The target was a YlxR domain-containing protein, or possibly one domain of it: MRTCVGCRAKAAKTELLRVVAVEGAVVPDLRGRSPGRGAHLHVDPGCLALAEKRRAFPRALRVDGPLETTAVRALLESS

The starting binder was this 113-residue nanobody: DVQLQASGGGSVQAGGSLRLSCVASQNIEDILLMGWYRQVPGSQRERVALISEALINYAGSVEGRFTISRDNAKNSIYLQMNNLKPEDSAVYYCRALKNSVYWGQGTQVTVSS

This is the structural model for those sequences.
């Protein structure tokens, strides 16, 4: 079980998108193999918005300063 | 680039089952994310299910009824659709994310009451 950093609900690890911090950005970890601290997020634009509003990514990923979320947002948007 | 061949659509009565298949032209181990989307005329395509090495995700409307899976040896993903409802009627599309987004041709699923 892992906690979504947006809505704070618990879900199975495979139901949540793992993300990591890379060079000032939140980057999806679709293989689950990226080293370092990760955070988990529902595949839902609402959960991304909540995480951004709460500034949850820098806190959960233990990095200073703001993180760009454009890569995660692009993944969450359906074509 | 990536070519995707979807199959397995058809007509069933409500409560029935279908299994969709999507074969990729490249090793799916090299494809970051694959999934199924569906579209009814006049609407946007909507996410049904996504799969990667670390992620399995479903739209809420199909959770518990549909199961996505992958078989790396066959370069394929599948969508097992159980307890089908008329609302599930749509054209279903396979999608792959690699260096770009690639779509397969649609396969029609029709569920009659």
């Amino acid at each position: 079980m892992r906690t979504c950093v947006g809505c704070r609900a618990k879900a199975a690890k495979t139901e949540l998108l793992r993300v990591v911090a890379v060079e000032g950005a939140v980057v999806p970890d679709l293989r689950g193999r990226s080293p370092g601290r990760g955070a988990h997020l529902h595949v839902d634009p609402g959960c991304l918005a909540l995480a951004e509003k709460r500034r949850a990514f820098p806190r959960a990923l233990r990095v200073d300063g703001p993180l760009e979320t454009t890569a995660v947002r692009a993944l969450l948007e359906s074509s | 680039d990536v070519q995707l061949q979807a199959s397995g659509g058809g007509s069933v009565q409500a409560g029935g089952s279908l299994r969709l298949s999507c074969v990729a032209s490249q090793n799916i181990e090299d494809i970051l994310l694959m999934g199924w989307y569906r579209q009814v005329p006049g609407s946007q395509r909507e996410r049904v299910a996504l799969i990667s090495e670390a992620l399995i995700n479903y739209a809420g409307s199909v959770e518990g009824r549909f199961t996505i899976s992958r078989d790396n040896a066959k370069n394929s993903i599948y969508l097992q659709m159980n307890n089908l409802k008329p609302e599930d009627s749509a054209v279903y599309y396979c999608r792959a994310l690699k260096n770009s987004v690639y779509w397969g041709q649609g396969t029609q699923v029709t569920v009659s009451s």

The site centred on the target's Leu30 to Arg33 loop and a patch formed by Thr14, Glu15, Leu16 and Val43, with the helix carrying Leu75 and Ser78 alongside. The nanobody met it mainly through CDR2, with help from CDR1. Numbering is sequential along each chain and follows no antibody scheme. All structures and binding effects here were computed, and none was measured.

## A54Q

Predicted binding for the A54Q mutant was far weaker than for the starting design. In CDR2, Ala54 had rested against the target's Arg31 and shared a backbone hydrogen bond with its Leu30. With glutamine there, the nanobody could not be placed reliably. Main chains that pair this closely may leave little room for a longer side chain.

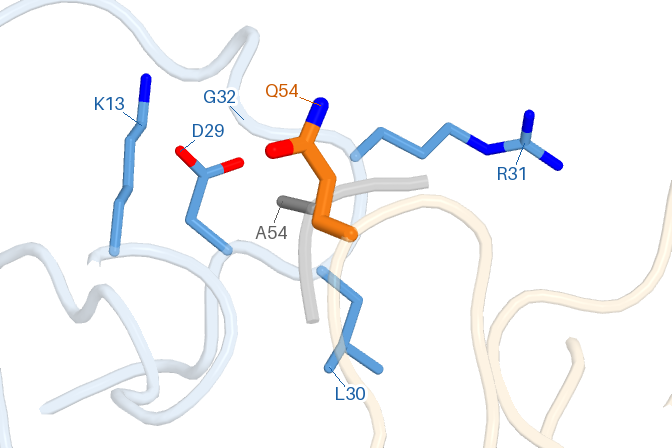
A54Q near target Leu30, Arg31 and Gly32, with the old side chain in gray, the new one in orange and target residues in blue. Dashes in these pictures mark polar contacts in a single prediction; a bond that most other predictions lack is treated as absent in the text.

## E53G

Carrying E53G, the nanobody was expected to attach much less firmly than the starting design. Glu53 in CDR2 had formed salt bridges with the target's Arg31 and Arg33 while lying against Arg31. Glycine offers neither charge nor side-chain packing, and it loosens the backbone, which could explain why no convincing binding mode emerged.

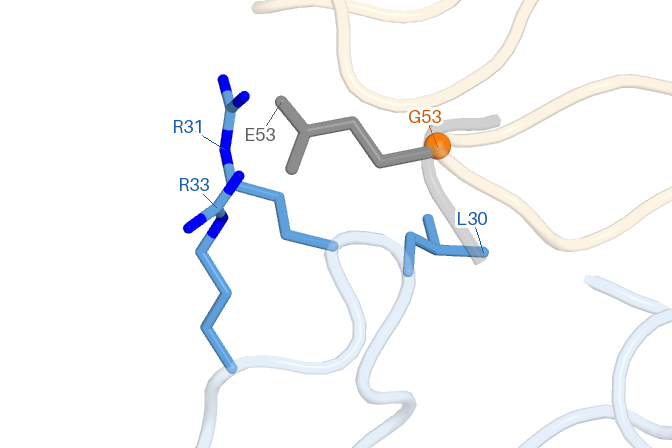
E53G laid onto the earlier design's pose, beside target Leu30, Arg31 and Arg33.

## L32E

With L32E, modelled binding improved over the start, and this mutant became the current lead. Leu32 in CDR1 had packed against the target's Arg31, whereas Glu32 only grazed that residue and Leu30. The contacts alone did not explain the gain. An acid may suit the surroundings of an arginine-bearing loop better than a leucine, although no new salt bridge appeared.

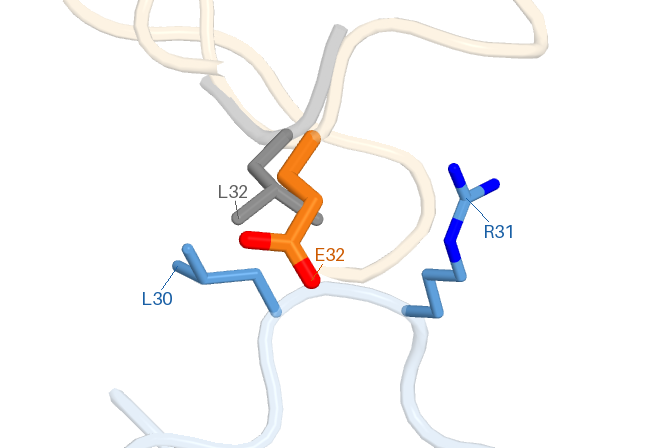
L32E beside target Leu30 and Arg31.

## I31L and S52T

The mutant combining I31L and S52T had a far lower predicted affinity than the current lead. Position 31 in CDR1 brushed the target's Arg31 with either side chain. In CDR2, Thr52 kept the serine's packing against target Leu30 and its hydrogen bond to that residue's backbone. These unchanged contacts left the loss unexplained, and neither mutation could be blamed alone.

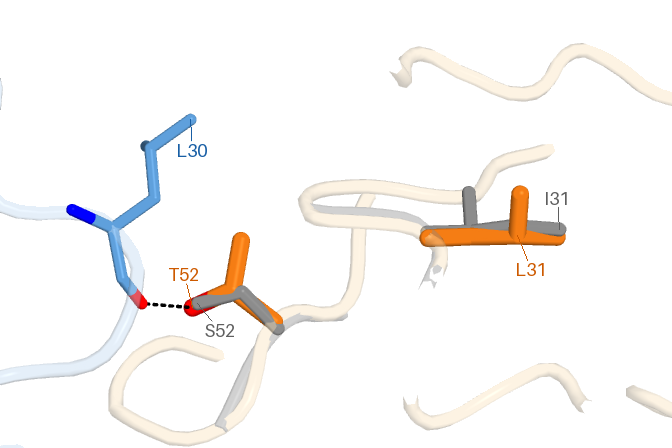
S52T and I31L, shown with target Leu30.

## E53D and A54G

With E53D and A54G together, the binder was predicted to hold on much less firmly than the current lead. Its placement became uncertain, leaving no clear counterpart to the salt bridges with target Arg31 and Arg33 or the backbone bond with Leu30. Aspartate keeps the charge but shortens the reach, while glycine removes a methyl group and adds flexibility. Either could have unsettled CDR2.

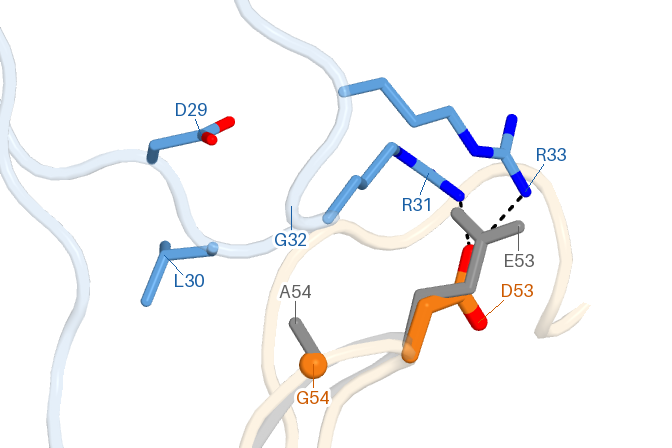
A54G and E53D beside the target loop from Asp29 to Arg33.

## I56Q

I56Q improved computed binding and joined L32E in the current lead. Both the old and new CDR2 residues made a main-chain hydrogen bond with the backbone of target Thr14. The difference appeared next door, where the binder's Asn57 gained a hydrogen bond to the backbone of target Glu15. A polar side chain may have suited a position that bound through its main chain, letting the segment settle differently.

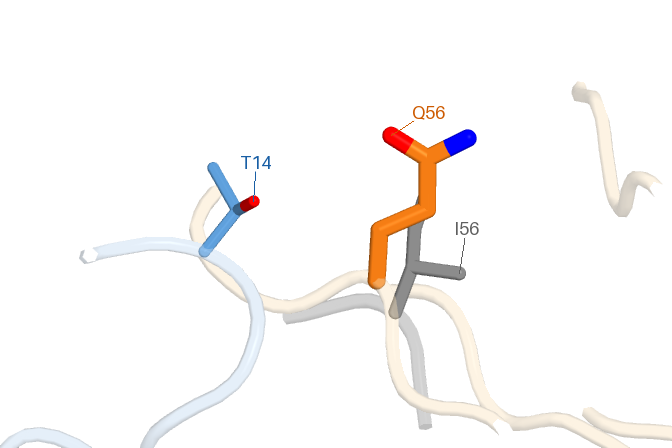
I56Q beside target Thr14.

## E53Y

In the prediction, binding strength for E53Y fell far below that of the current lead. Tyr53 still lay against the target's Arg31 and made a backbone hydrogen bond with Leu30, but the salt bridges to Arg31 and Arg33 were gone. This suggested that packing at this CDR2 position could not replace the negative charge.

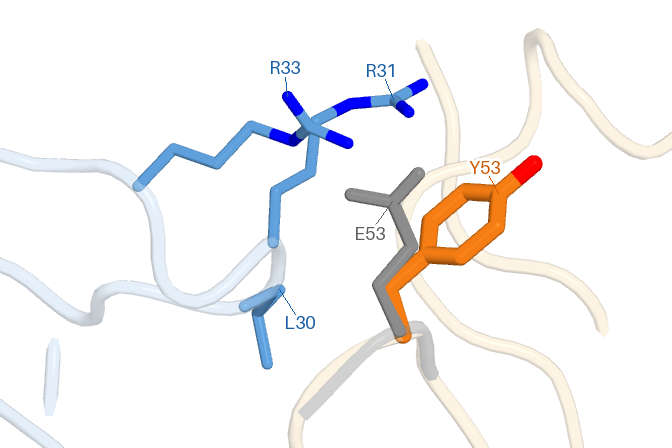
E53Y with target Leu30, Arg31 and Arg33.

## D30Y and L50S

Carrying D30Y and L50S, the nanobody was expected to bind much more loosely than the current lead. Asp30 in CDR1 had only skimmed target Arg31, as Leu50 in CDR2 had target Val43, yet the mutant gave no dependable complex. Losing an acid near the basic loop may have mattered, or Leu50 may have supported the nanobody's own structure. The two effects could not be separated.

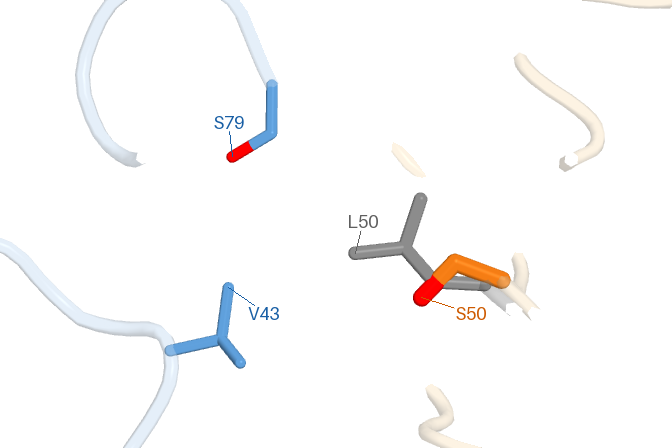
L50S laid onto the earlier design's pose, with target Val43 and Ser79.

## L55A

With L55A, predicted binding deteriorated sharply against the current lead. Leu55 in CDR2 had nestled against the target's Leu16 and Val43, a good hydrophobic match. Alanine was probably too short to cover that patch, and the mutant had no well-defined position on the target.

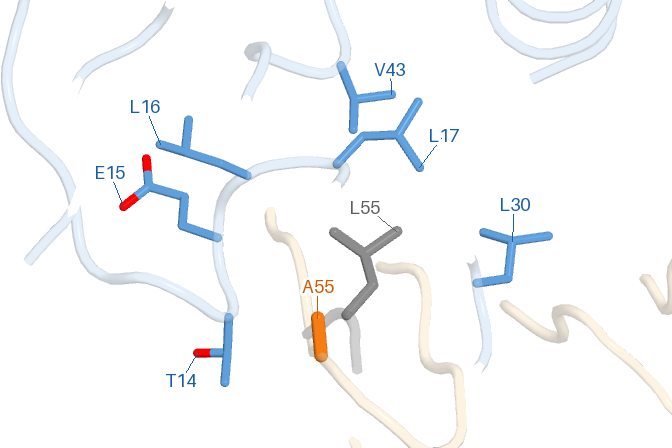
L55A laid onto the earlier design's pose, among target residues including Leu16, Leu30 and Val43.

## E53R

Computed affinity for the E53R mutant was far lower than for the current lead. Arg53 packed against target Arg31 and hydrogen-bonded with Leu30 through the backbone. However, it put a positive charge near Arg31 and Arg33, the glutamate's former partners, so attraction had probably turned into repulsion.

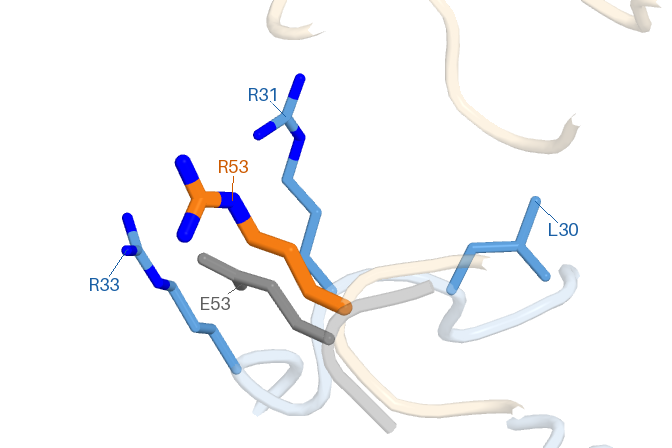
E53R beside target Leu30, Arg31 and Arg33.

## N57I and V101I

With N57I and V101I, the binder was predicted to attach more firmly, and both mutations entered the current lead. In CDR2, Ile57 gave up the asparagine's hydrogen bond to the backbone of target Glu15, but packed against Glu15 as well as Val43. Isoleucine plausibly suited both the valine and the hydrocarbon part of the glutamate.

In CDR3, Val101 had made no consistent contact, while Ile101 just reached target Ser78. The contacts changed more at position 57, but neither mutation was made alone, so the credit stayed with the pair.

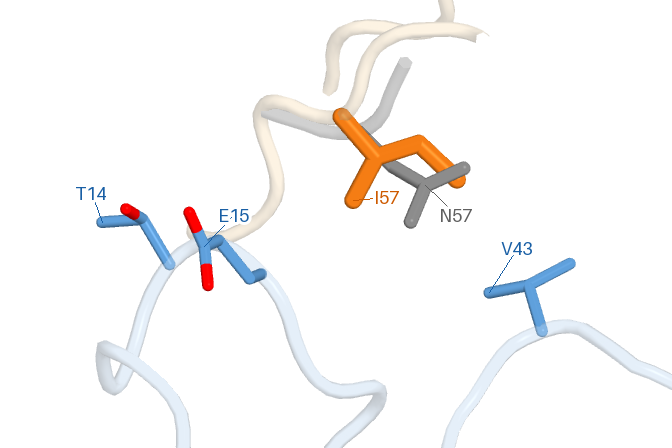
N57I with target Thr14, Glu15 and Val43.

## L55Y

L55Y made modelled binding much worse than for the current lead. No trustworthy arrangement replaced the fit of the binder's Leu55 against target Leu16 and Val43. Tyrosine may have been too bulky or too polar there. Together with the alanine result, this pointed to a patch that needed something close to leucine's size and shape.

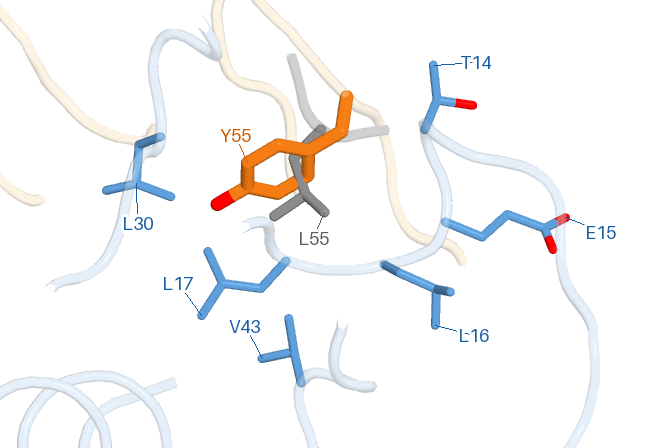
L55Y laid onto the earlier design's pose, near target Leu16, Leu17, Leu30 and Val43.

## E53R and L55V

The mutant pairing E53R with L55V had far weaker predicted binding than the current lead, and its orientation on the target was unresolved. It reversed the charge facing target Arg31 and Arg33 and shortened the side chain facing Leu16 and Val43. Since E53R had already been very damaging alone, the result said little about valine at position 55.

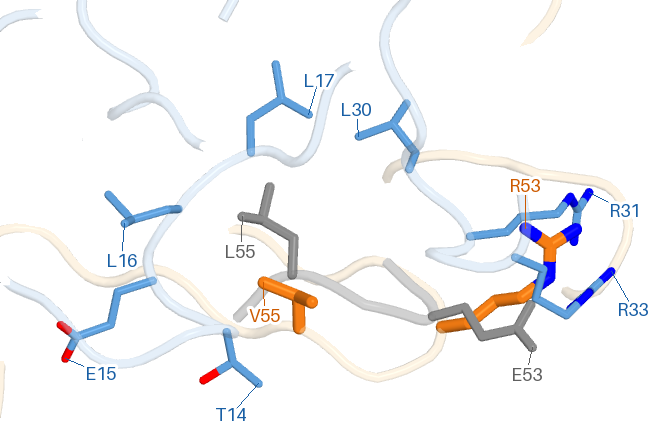
L55V and E53R laid onto the earlier design's pose, with target Leu16, Leu30, Arg31 and Arg33.

## I57V

Carrying I57V, the nanobody was expected to attach about as firmly as the current lead, which kept Ile57. Valine still packed against target Glu15 but no longer against Val43. That contact appeared dispensable as long as this CDR2 side chain stayed branched and nonpolar.

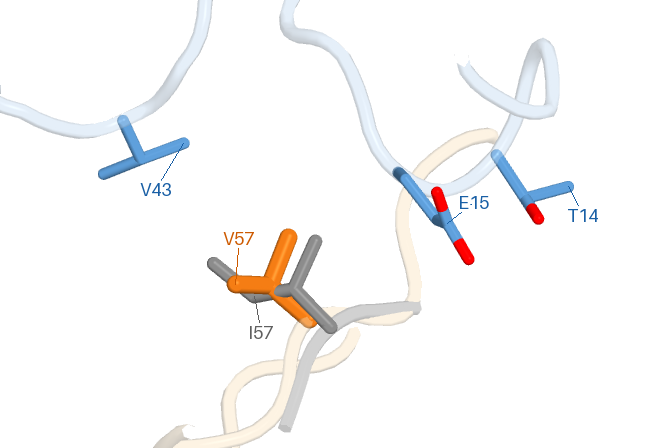
I57V beside target Thr14, Glu15 and Val43.

## L33R

With L33R, computed binding dropped steeply from the current lead. Leu33 in CDR1 had leaned on target Leu30, whereas Arg33 hydrogen-bonded to target Ser78 and the backbone of Leu75. The binder's framework Arg47 also gained contact with target Ser79, but its Ser52 lost packing against Leu30 and its Leu55 against Val43. The new polar contacts may have drawn the nanobody toward the helix at the expense of its hydrophobic fit.

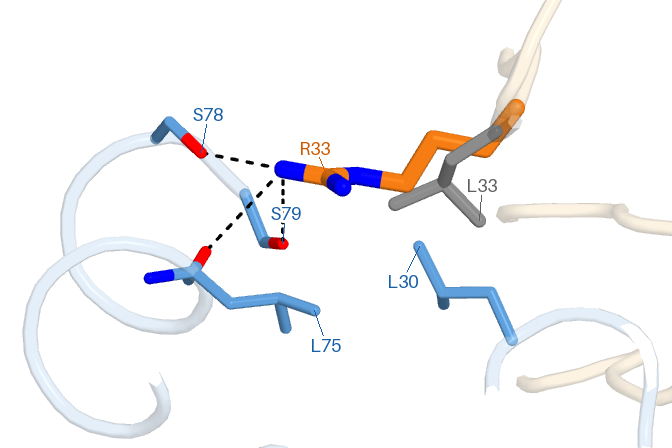
L33R with target Leu30, Leu75, Ser78 and Ser79.

## I57T

Predicted binding for I57T was weaker than for the current lead. Thr57 still packed against target Glu15 and Val43, and the binder's Leu33 and Arg47 gained packing against Leu75 and Val43, respectively. Meanwhile, Arg95 in CDR3 lost its hydrogen bond to the backbone of target Ser78. Since the similarly shaped valine had been tolerated, the cost may have come from threonine's hydroxyl, from that lost bond, or from both.

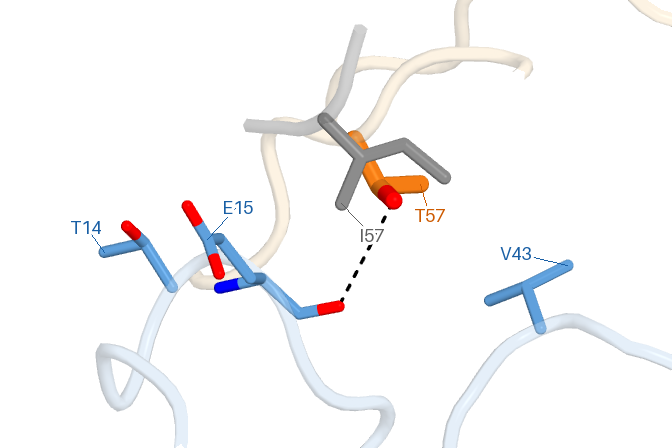
I57T beside target Thr14, Glu15 and Val43.

## The final design and the target's preferences

The best design carried L32E, I56Q, N57I and V101I. It was predicted to bind far better than the start, with a confidently modelled interface.

Its sequence was: DVQLQASGGGSVQAGGSLRLSCVASQNIEDIELMGWYRQVPGSQRERVALISEALQIYAGSVEGRFTISRDNAKNSIYLQMNNLKPEDSAVYYCRALKNSIYWGQGTQVTVSS

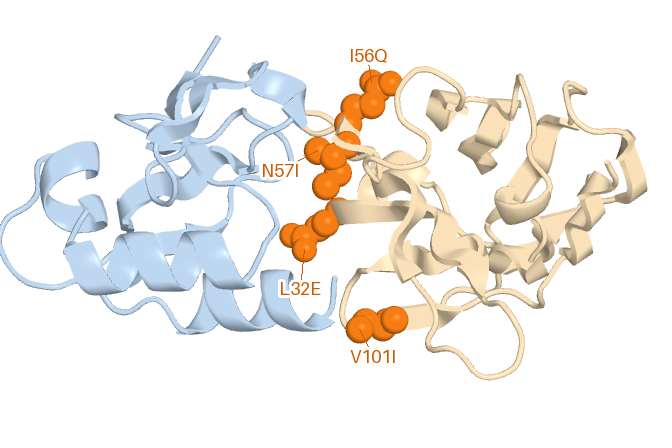
The whole final complex, with the target in pale blue, the binder in pale orange and side chains that differ from the start as orange spheres.

The predictions favored an interface carried by binder positions 52 to 57. Glutamate at 53 answered the target's Arg31 and Arg33, leucine at 55 covered Leu16 and Val43, and isoleucine or valine at 57 sat against Glu15. Ser52 and a small Ala54 hydrogen-bonded to the backbone of target Leu30, while position 56 paired with that of Thr14. Outside CDR2, Leu33 covered target Leu30, and Arg47 and Arg95 bonded to the backbones of target Val43 and Ser78, respectively.

The predictions also favored glutamate at binder position 32 and glutamine at 56 over the original hydrophobic residues. They disfavored removing or reversing the charge at 53, putting a long side chain at 54, swapping Leu55 for a much smaller or an aromatic residue, and introducing arginine at 33 or threonine at 57.